Q: What surface of the target does this nanobody cover?

A: It covers a patch of helices and loops, mixing aromatic and charged side chains, on a Stage 0 sporulation protein A homolog from the Terrabacteria group. All structures and binding effects here come from computation, not experiment.

Q: The target is: MASKQRILIVDDDENIAELISLYLTKECYETKIVYDGESALSELSVFKPNLILLDLMLPGIDGYQVCREIRKNNNVPIIMLSAKGETFDKVLGLELGADDYIIKPFETKEMVARVKAVLRRYHMPQSIGVDSSNAKCVNYPDLSINLDNYSVNYMGKNVEMPPKELELLYFLASAPNQVFTREQLLDNIWGYEYIGDTRTVDVHIKRIREKIKDHAHWNIETVWGIGYKFVTK

The starting nanobody is: QVQLVESGGGLVQAEGSLRLSCLVSGDAFRLYPMGWYRQAPGKQREFVARINMVDITHYADSVRGRFTISKDNSKKTLYLQMGSLQPEDTAVYYCRLRIGGDYWGQGTQVTVSS

Predicted structure:
Amino acid sequence: MASKQRILIVDDDENIAELISLYLTKECYETKIVYDGESALSELSVFKPNLILLDLMLPGIDGYQVCREIRKNNNVPIIMLSAKGETFDKVLGLELGADDYIIKPFETKEMVARVKAVLRRYHMPQSIGVDSSNAKCVNYPDLSINLDNYSVNYMGKNVEMPPKELELLYFLASAPNQVFTREQLLDNIWGYEYIGDTRTVDVHIKRIREKIKDHAHWNIETVWGIGYKFVTK
Amino acid sequence: QVQLVESGGGLVQAEGSLRLSCLVSGDAFRLYPMGWYRQAPGKQREFVARINMVDITHYADSVRGRFTISKDNSKKTLYLQMGSLQPEDTAVYYCRLRIGGDYWGQGTQVTVSS
Repeated sequence: MASKQRILIVDDDENIAELISLYLTKECYETKIVYDGESALSELSVFKPNLILLDLMLPGIDGYQVCREIRKNNNVPIIMLSAKGETFDKVLGLELGADDYIIKPFETKEMVARVKAVLRRYHMPQSIGVDSSNAKCVNYPDLSINLDNYSVNYMGKNVEMPPKELELLYFLASAPNQVFTREQLLDNIWGYEYIGDTRTVDVHIKRIREKIKDHAHWNIETVWGIGYKFVTK
Repeated sequence: QVQLVESGGGLVQAEGSLRLSCLVSGDAFRLYPMGWYRQAPGKQREFVARINMVDITHYADSVRGRFTISKDNSKKTLYLQMGSLQPEDTAVYYCRLRIGGDYWGQGTQVTVSS
């Protein structure tokens, strides 16, 4: 029996909540919508969500108060939703224990990607036990990427990659279905001290694609006008 | 607004150890790469170490093998464990984060005596 991860959606705007639910359900998540903070707190023990999307502007207790109450006894990941033009205290939200935030209006694909990234990190297996490698390693069908020994196995064969190509591939594959801008990729792989052109990222993606072709279950996707993501299917 | 606060600096004998901490206010801690930099008297600020969102680390050649960068997401703290310290490591150490703007801590002084 397949078990779906459960996502609690807390937003008093019915149209936004139903849009979020629609797209998360398409990604095989089970969703529940509540429209105020008190209901969100009640649903923690009933629905037992694996992640909460929490609007800051709620009737009754607001999203900051809800986050504070949840964190007294629960580590469930929380992504806060904030409207453009609202006074948003990002520092306060994160100090209260939120794991990420999204500003409305948002791309639904970005929202889904952030949910997946947070769930993966929160549920990422600790290295104790079965896979005692503690290695920085990512596995997909016909693709294994090992940063500790700088190896890539693709379709059963080792593939030679320069360090920056391997780091870029590992980075994207470690955060699947999340769009990264060229600037974000440059900062994460080459660092803040790198002064070169963001087209460096494009060159490295091209070189990776020459070695690692699209696969039925994953590929590196160009998100035109934005950047790149590693897509899983 | 993001605020970075360093601590852990001080005076230490050569071959000694120190651990620097950088407390970060804000969600950027998990989302963006962070780094340590240092500036010795009369010199330009130089890169020391960085760690990115997926824990890939890089070090300046001068500190490789002696320093270790790490982070604790639950405490929103970036660390620099400094071992085998030498007088040449004497500097003000800064943590750095870039989100829209470039954010630096106030710096913490490390002095290594012979």

How do they meet?

A: The binder's CDR2 loop lies against the target's helices, while CDR1, CDR3 and part of the framework gather around the target's Tyr192 and Glu193. Numbering runs sequentially along each chain, without an antibody scheme.

Q: What does the first round give, with tyrosine in place of the binder's Leu97?

A: Predicted affinity decreases, so the starting sequence remains the working design. Either side chain only grazes the target's Tyr192. The pose shifts, but the contacts don't explain the loss.

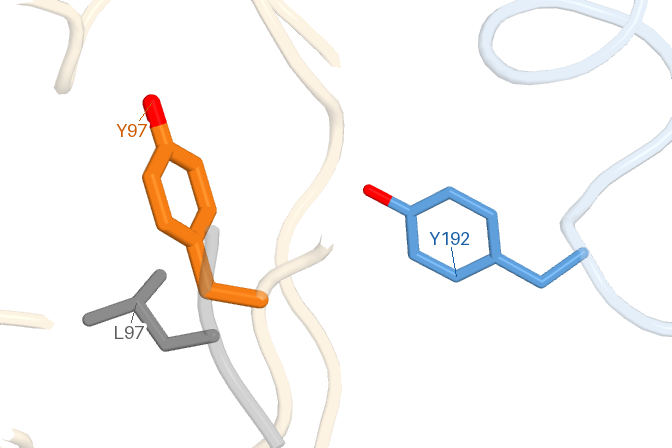
Tyrosine in place of Leu97 near Tyr192, with the old side chain gray, the new one orange and target residues blue. The close-ups each come from a single predicted structure, whose polar contacts are dashed; the text goes by what most predictions agree on, which may be fewer bonds.

Q: And tyrosines in place of both Arg30 and Arg98?

A: This comes out far behind in the prediction, with no reliable pose. Arg30 has no lasting contact, whereas Arg98 forms a salt bridge with the target's Asp187 and lies against Tyr192. That makes position 98 the likelier cause, though neither replacement is tested alone.

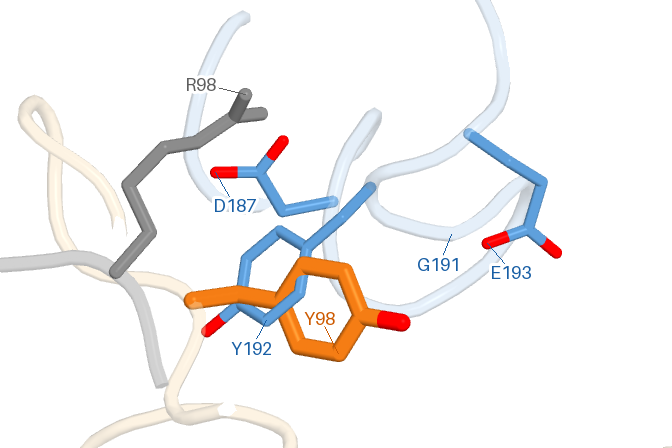
Tyrosine in place of Arg98, overlaid on the earlier pose near target Asp187 and Tyr192.

Q: What about asparagine in place of Asp27?

A: Predicted binding is essentially unchanged, and Asp27 stays. Neither residue engages the target steadily, so this CDR1 charge seems to matter little.

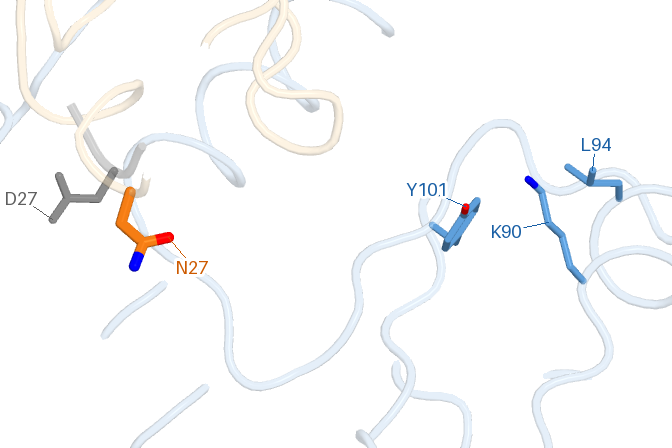
Asparagine in place of Asp27, with target Lys90, Leu94 and Tyr101.

Q: Next are valine in place of Leu31, phenylalanine in place of Pro33 and glutamate in place of Asp55.

A: The result is a much poorer predicted binder whose placement is uncertain. Leu31 has no regular contact, and Asp55 hydrogen-bonds through its backbone to the target's Lys136. Pro33 nestles against the target's Asp187, Asn188 and Tyr192, where phenylalanine may be too bulky, but the three effects can't be separated.

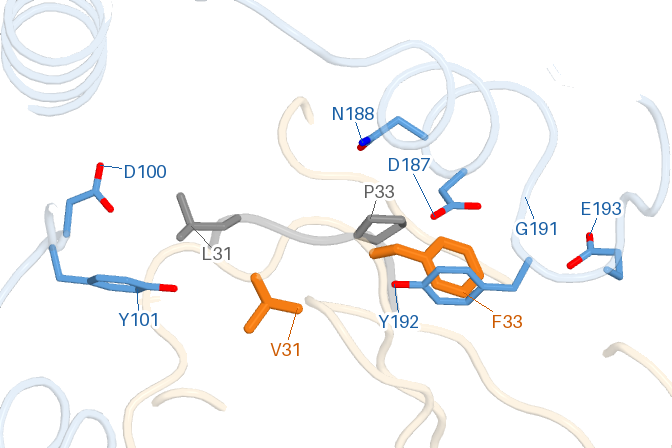
Phenylalanine in place of Pro33 and valine in place of Leu31, overlaid on the earlier pose near target Asp187, Asn188 and Tyr192.

Q: How does tyrosine in place of Arg50 fare?

A: It comes out behind in the prediction. Arg50 pairs with the target's Glu193, despite sitting near the positive Lys164. In a shifted pose, tyrosine keeps the packing on Gly191 and hydrogen-bonds to the backbone of Asp187 and Asn188, which apparently doesn't repay the lost salt bridge.

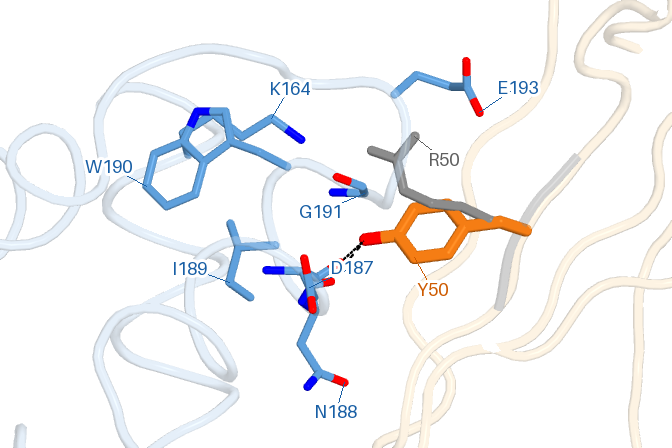
Tyrosine in place of Arg50, with target Asp187, Asn188, Gly191 and Glu193.

Q: And proline in place of Ile99?

A: Predicted affinity increases, and Pro99 enters the working design. Neither residue holds a steady target contact, but the pose moves. Proline restricts the backbone, so it may help by shaping CDR3.

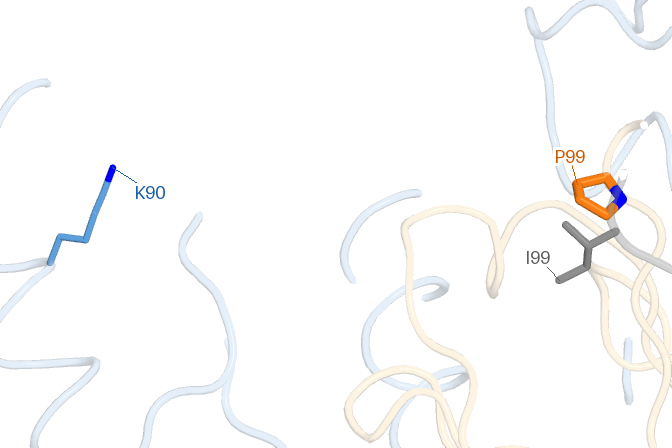
Proline in place of Ile99, with target Lys90.

Q: What follows from glutamine in place of Asn52 and threonine in place of Met53?

A: Predicted binding is sharply reduced, and no dependable pose emerges. Asn52 hydrogen-bonds to the backbone of the target's Asn188, and Met53 rests on Phe171 and Phe180. Glutamine may overreach that bond, or the small, polar threonine may cover those rings poorly.

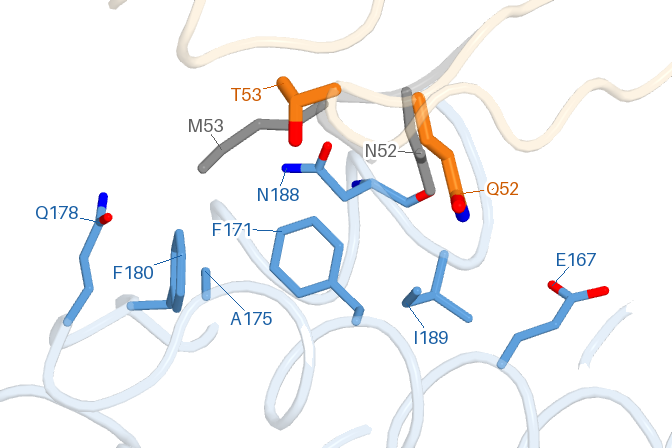
Glutamine in place of Asn52 and threonine in place of Met53, overlaid on the earlier pose near target Phe171, Phe180 and Asn188.

Q: How about lysine in place of Asn52, valine in place of Ile56 and leucine in place of Tyr59?

A: The variant falls far behind in the prediction and can't be placed with confidence. Lysine may disrupt the bond to the target's Asn188, and valine offers less surface than Ile56 for the target's Leu147 and Glu167. Tyr59 has no persistent contact to lose.

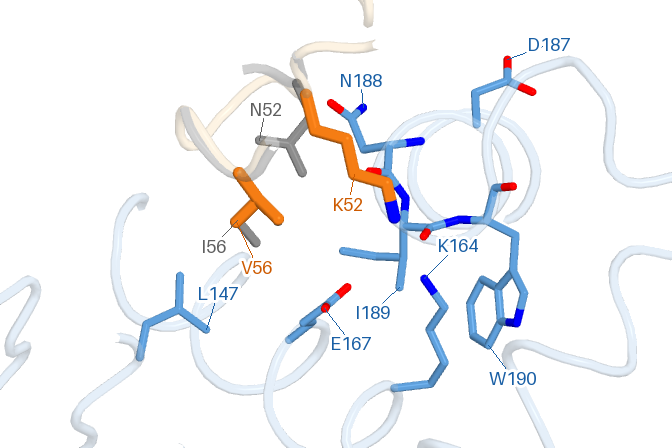
Lysine in place of Asn52 and valine in place of Ile56, overlaid on the earlier pose near target Leu147, Glu167 and Asn188.

Q: What does isoleucine in place of Arg96 do?

A: Predicted affinity decreases steeply. Arg96 lies against the target's Tyr192, while the shorter isoleucine makes no steady contact. As the pose shifts, the binder's Met53 gains packing on Asn188, but its Tyr37 stops packing on Glu193. Arginine's reach or charge probably supports this side of the interface.

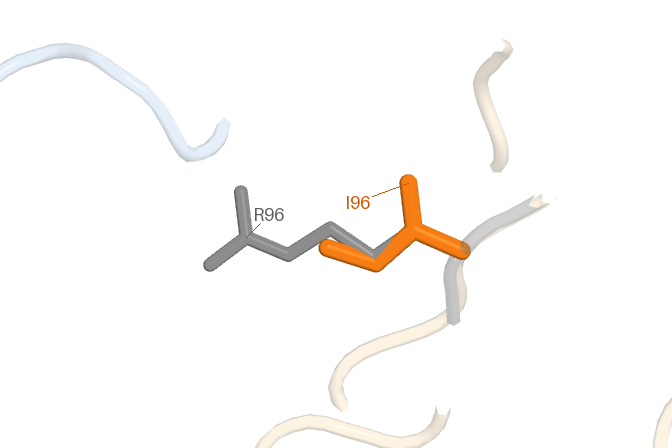
Isoleucine in place of Arg96, with the old binder overlaid on the new pose.

Q: And histidine in place of Asn52 with tryptophan in place of Val54?

A: Together they make a far poorer predicted binder, lacking a trustworthy pose. Val54 fits against the target's Tyr170, Phe171 and Ser174, where tryptophan may find too little room. Histidine could also disturb the bond to Asn188.

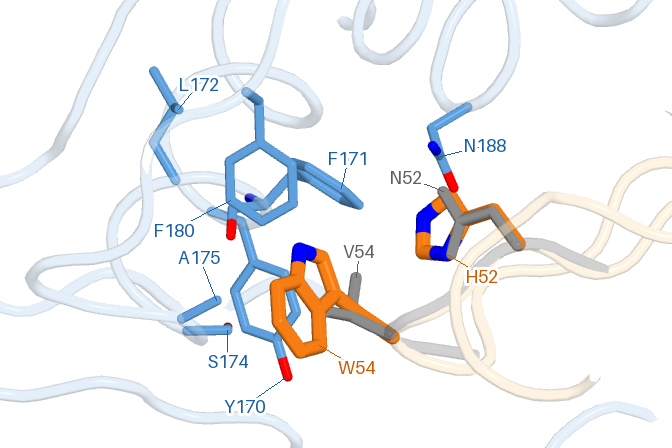
Tryptophan in place of Val54 and histidine in place of Asn52, overlaid on the earlier pose near target Tyr170, Phe171 and Asn188.

Q: What about leucine in place of Tyr59 and phenylalanine in place of Leu97?

A: The prediction is about level, and neither is kept. Position 59 still has no stable contact, and position 97 still just brushes the target's Tyr192. This suggests that Leu59 is not the main problem in the eighth round.

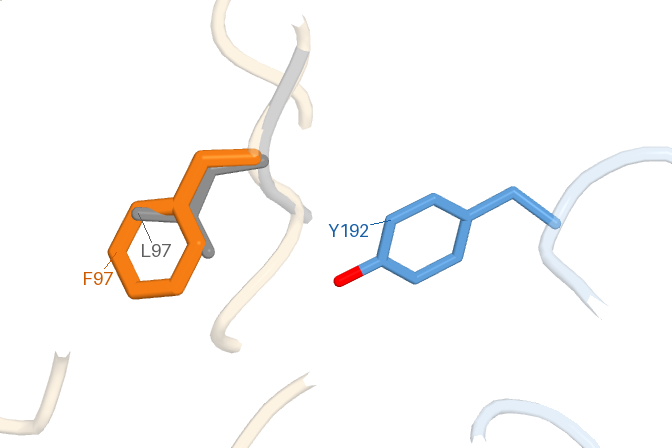
Phenylalanine in place of Leu97 near target Tyr192, with the old binder overlaid on the new pose.

Q: Next come lysine in place of Arg50 and threonine in place of Val54.

A: Predicted binding is greatly reduced, leaving the pose in doubt. Lysine keeps the charge but may not match arginine's geometry at the target's Glu193. Threonine keeps valine's shape but brings a hydroxyl to the Tyr170 and Phe171 rings. Either could be responsible.

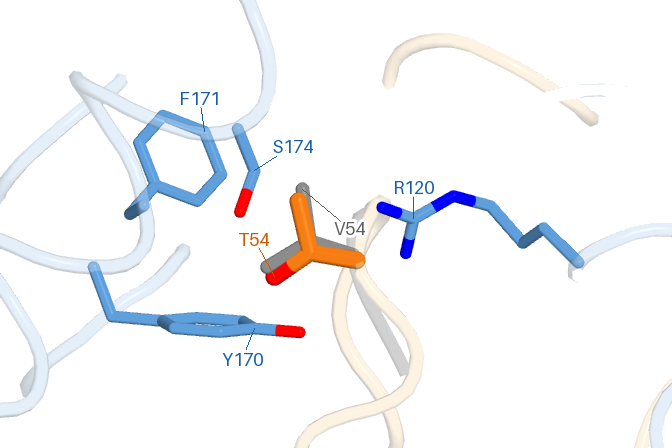
Threonine in place of Val54, overlaid on the earlier pose near target Tyr170, Phe171 and Ser174.

Q: How do isoleucine in place of Met53 and lysine in place of Arg98 fare?

A: They come out ahead in the prediction, and both join the working design. In a shifted pose, Ile53 preserves the packing on the target's Phe171 and Phe180 and the backbone bond to Asn188. Lys98 keeps the contacts with Tyr192 but gives up the Asp187 salt bridge, which therefore looks dispensable. The contacts don't reveal the source of the gain.

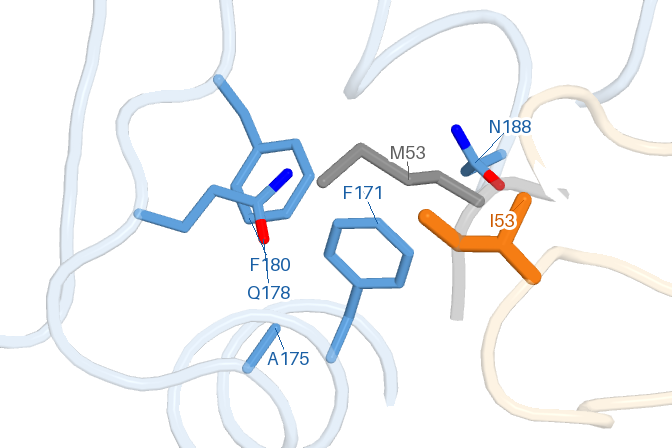
Isoleucine in place of Met53, with target Phe171, Phe180 and Asn188.

Q: And leucine in place of Phe29, tyrosine in place of His58 and tyrosine in place of Leu97?

A: Predicted binding is improved, and all three are carried forward. His58 hydrogen-bonds to the target's Lys164 and Glu167. Tyr58 keeps the Glu167 bond, packs on Glu167 and Ile189, and bonds to the Ile189 backbone.

Elsewhere, the binder's Pro99 now meets Tyr192, Phe47 leaves Glu193, and Arg50 loses both a bond to Ile189 and its closeness to Lys164. Position 29 still has no steady contact, and Tyr97, unfavorable alone in the first round, only skims Tyr192. Tyr58 is thus the plausible contributor, though it isn't isolated.

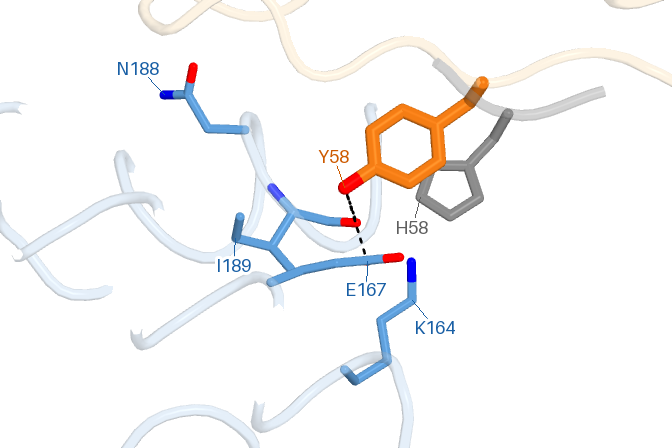
Tyrosine in place of His58, with target Lys164, Glu167 and Ile189.

Q: What about serine in place of Asp55 and leucine in place of Tyr58?

A: Predicted affinity decreases markedly. Ser55 hardly reaches the target's Lys136, and Leu58 retains none of tyrosine's contacts with Glu167 and Ile189. The binder's Arg50 gains a bond to the Asn188 backbone, but loses its Glu193 salt bridge and nears Lys164 again. These losses may well add up.

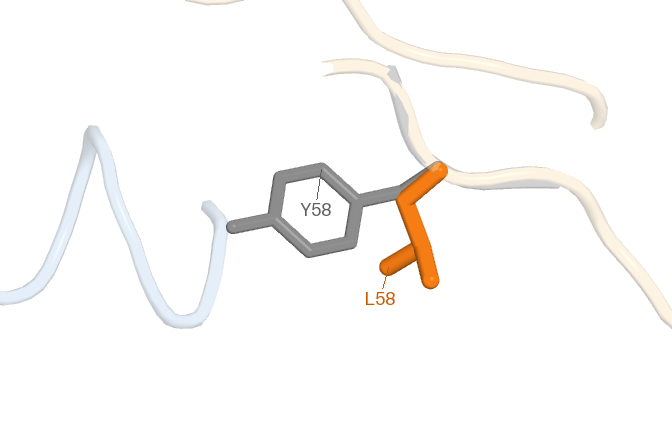
Leucine in place of Tyr58, with the old binder overlaid on the new pose.

Q: And serine in place of Pro33 with tyrosine in place of Asn52?

A: This is a much poorer predicted binder, with no convincing pose. Serine lacks the ring that Pro33 sets against the target's Asp187, Asn188 and Tyr192. Tyrosine may crowd the space Asn52 occupies between Phe171 and Asn188.

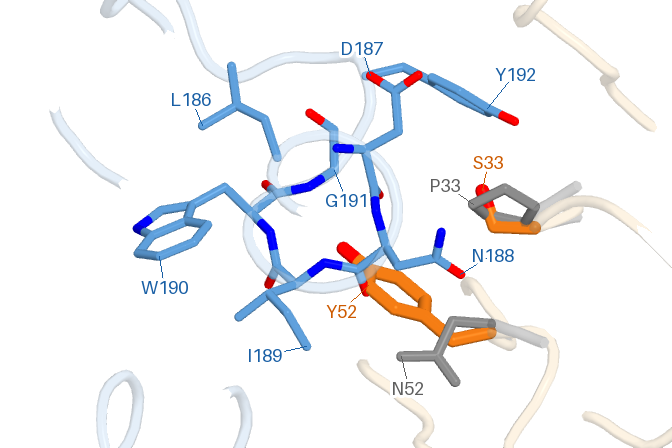
Tyrosine in place of Asn52 and serine in place of Pro33, overlaid on the earlier pose near target Asp187, Asn188 and Tyr192.

Q: Which design is best overall?

A: The one from the fourteenth round, carrying Leu29, Ile53, Tyr58, Tyr97, Lys98 and Pro99. It has a confidently modelled interface and comes out far ahead of the start in the prediction.

Its sequence is: QVQLVESGGGLVQAEGSLRLSCLVSGDALRLYPMGWYRQAPGKQREFVARINIVDITYYADSVRGRFTISKDNSKKTLYLQMGSLQPEDTAVYYCRYKPGGDYWGQGTQVTVSS

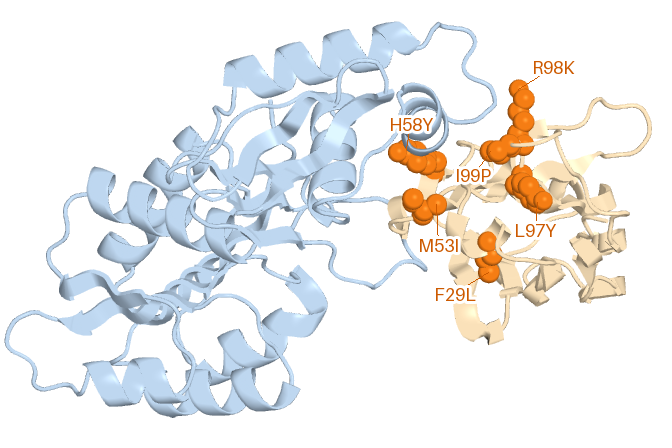
The final complex, with the target pale blue, the binder pale orange and side chains that differ from the start as orange spheres.

Q: What does this target want from a binder?

A: The predictions favor moderately sized hydrophobic side chains in CDR2: Ile53 and Val54 on the aromatic patch around the target's Phe171, and Ile56 on Leu147 and Tyr170. Beside them, the binder's Asn52 bonds to the Asn188 backbone, Asp55 meets Lys136, and Tyr58 offers Glu167 and Ile189 both a ring and hydrogen bonding.

The target's acidic Glu193 suits the binder's Arg50 and Arg96, which form salt bridges, and Tyr37, which hydrogen-bonds. The target's Tyr192 takes packing from Pro33, Pro99 and the long side chains of Arg96 and Lys98.

The clearest things to avoid are tyrosine at binder position 50 and isoleucine at 96. The predictions also disfavor enlarging Asn52, replacing Pro33 or Val54, putting threonine at 53, and changing Asp55 or losing the ring at 58, though those lessons rest on combined replacements.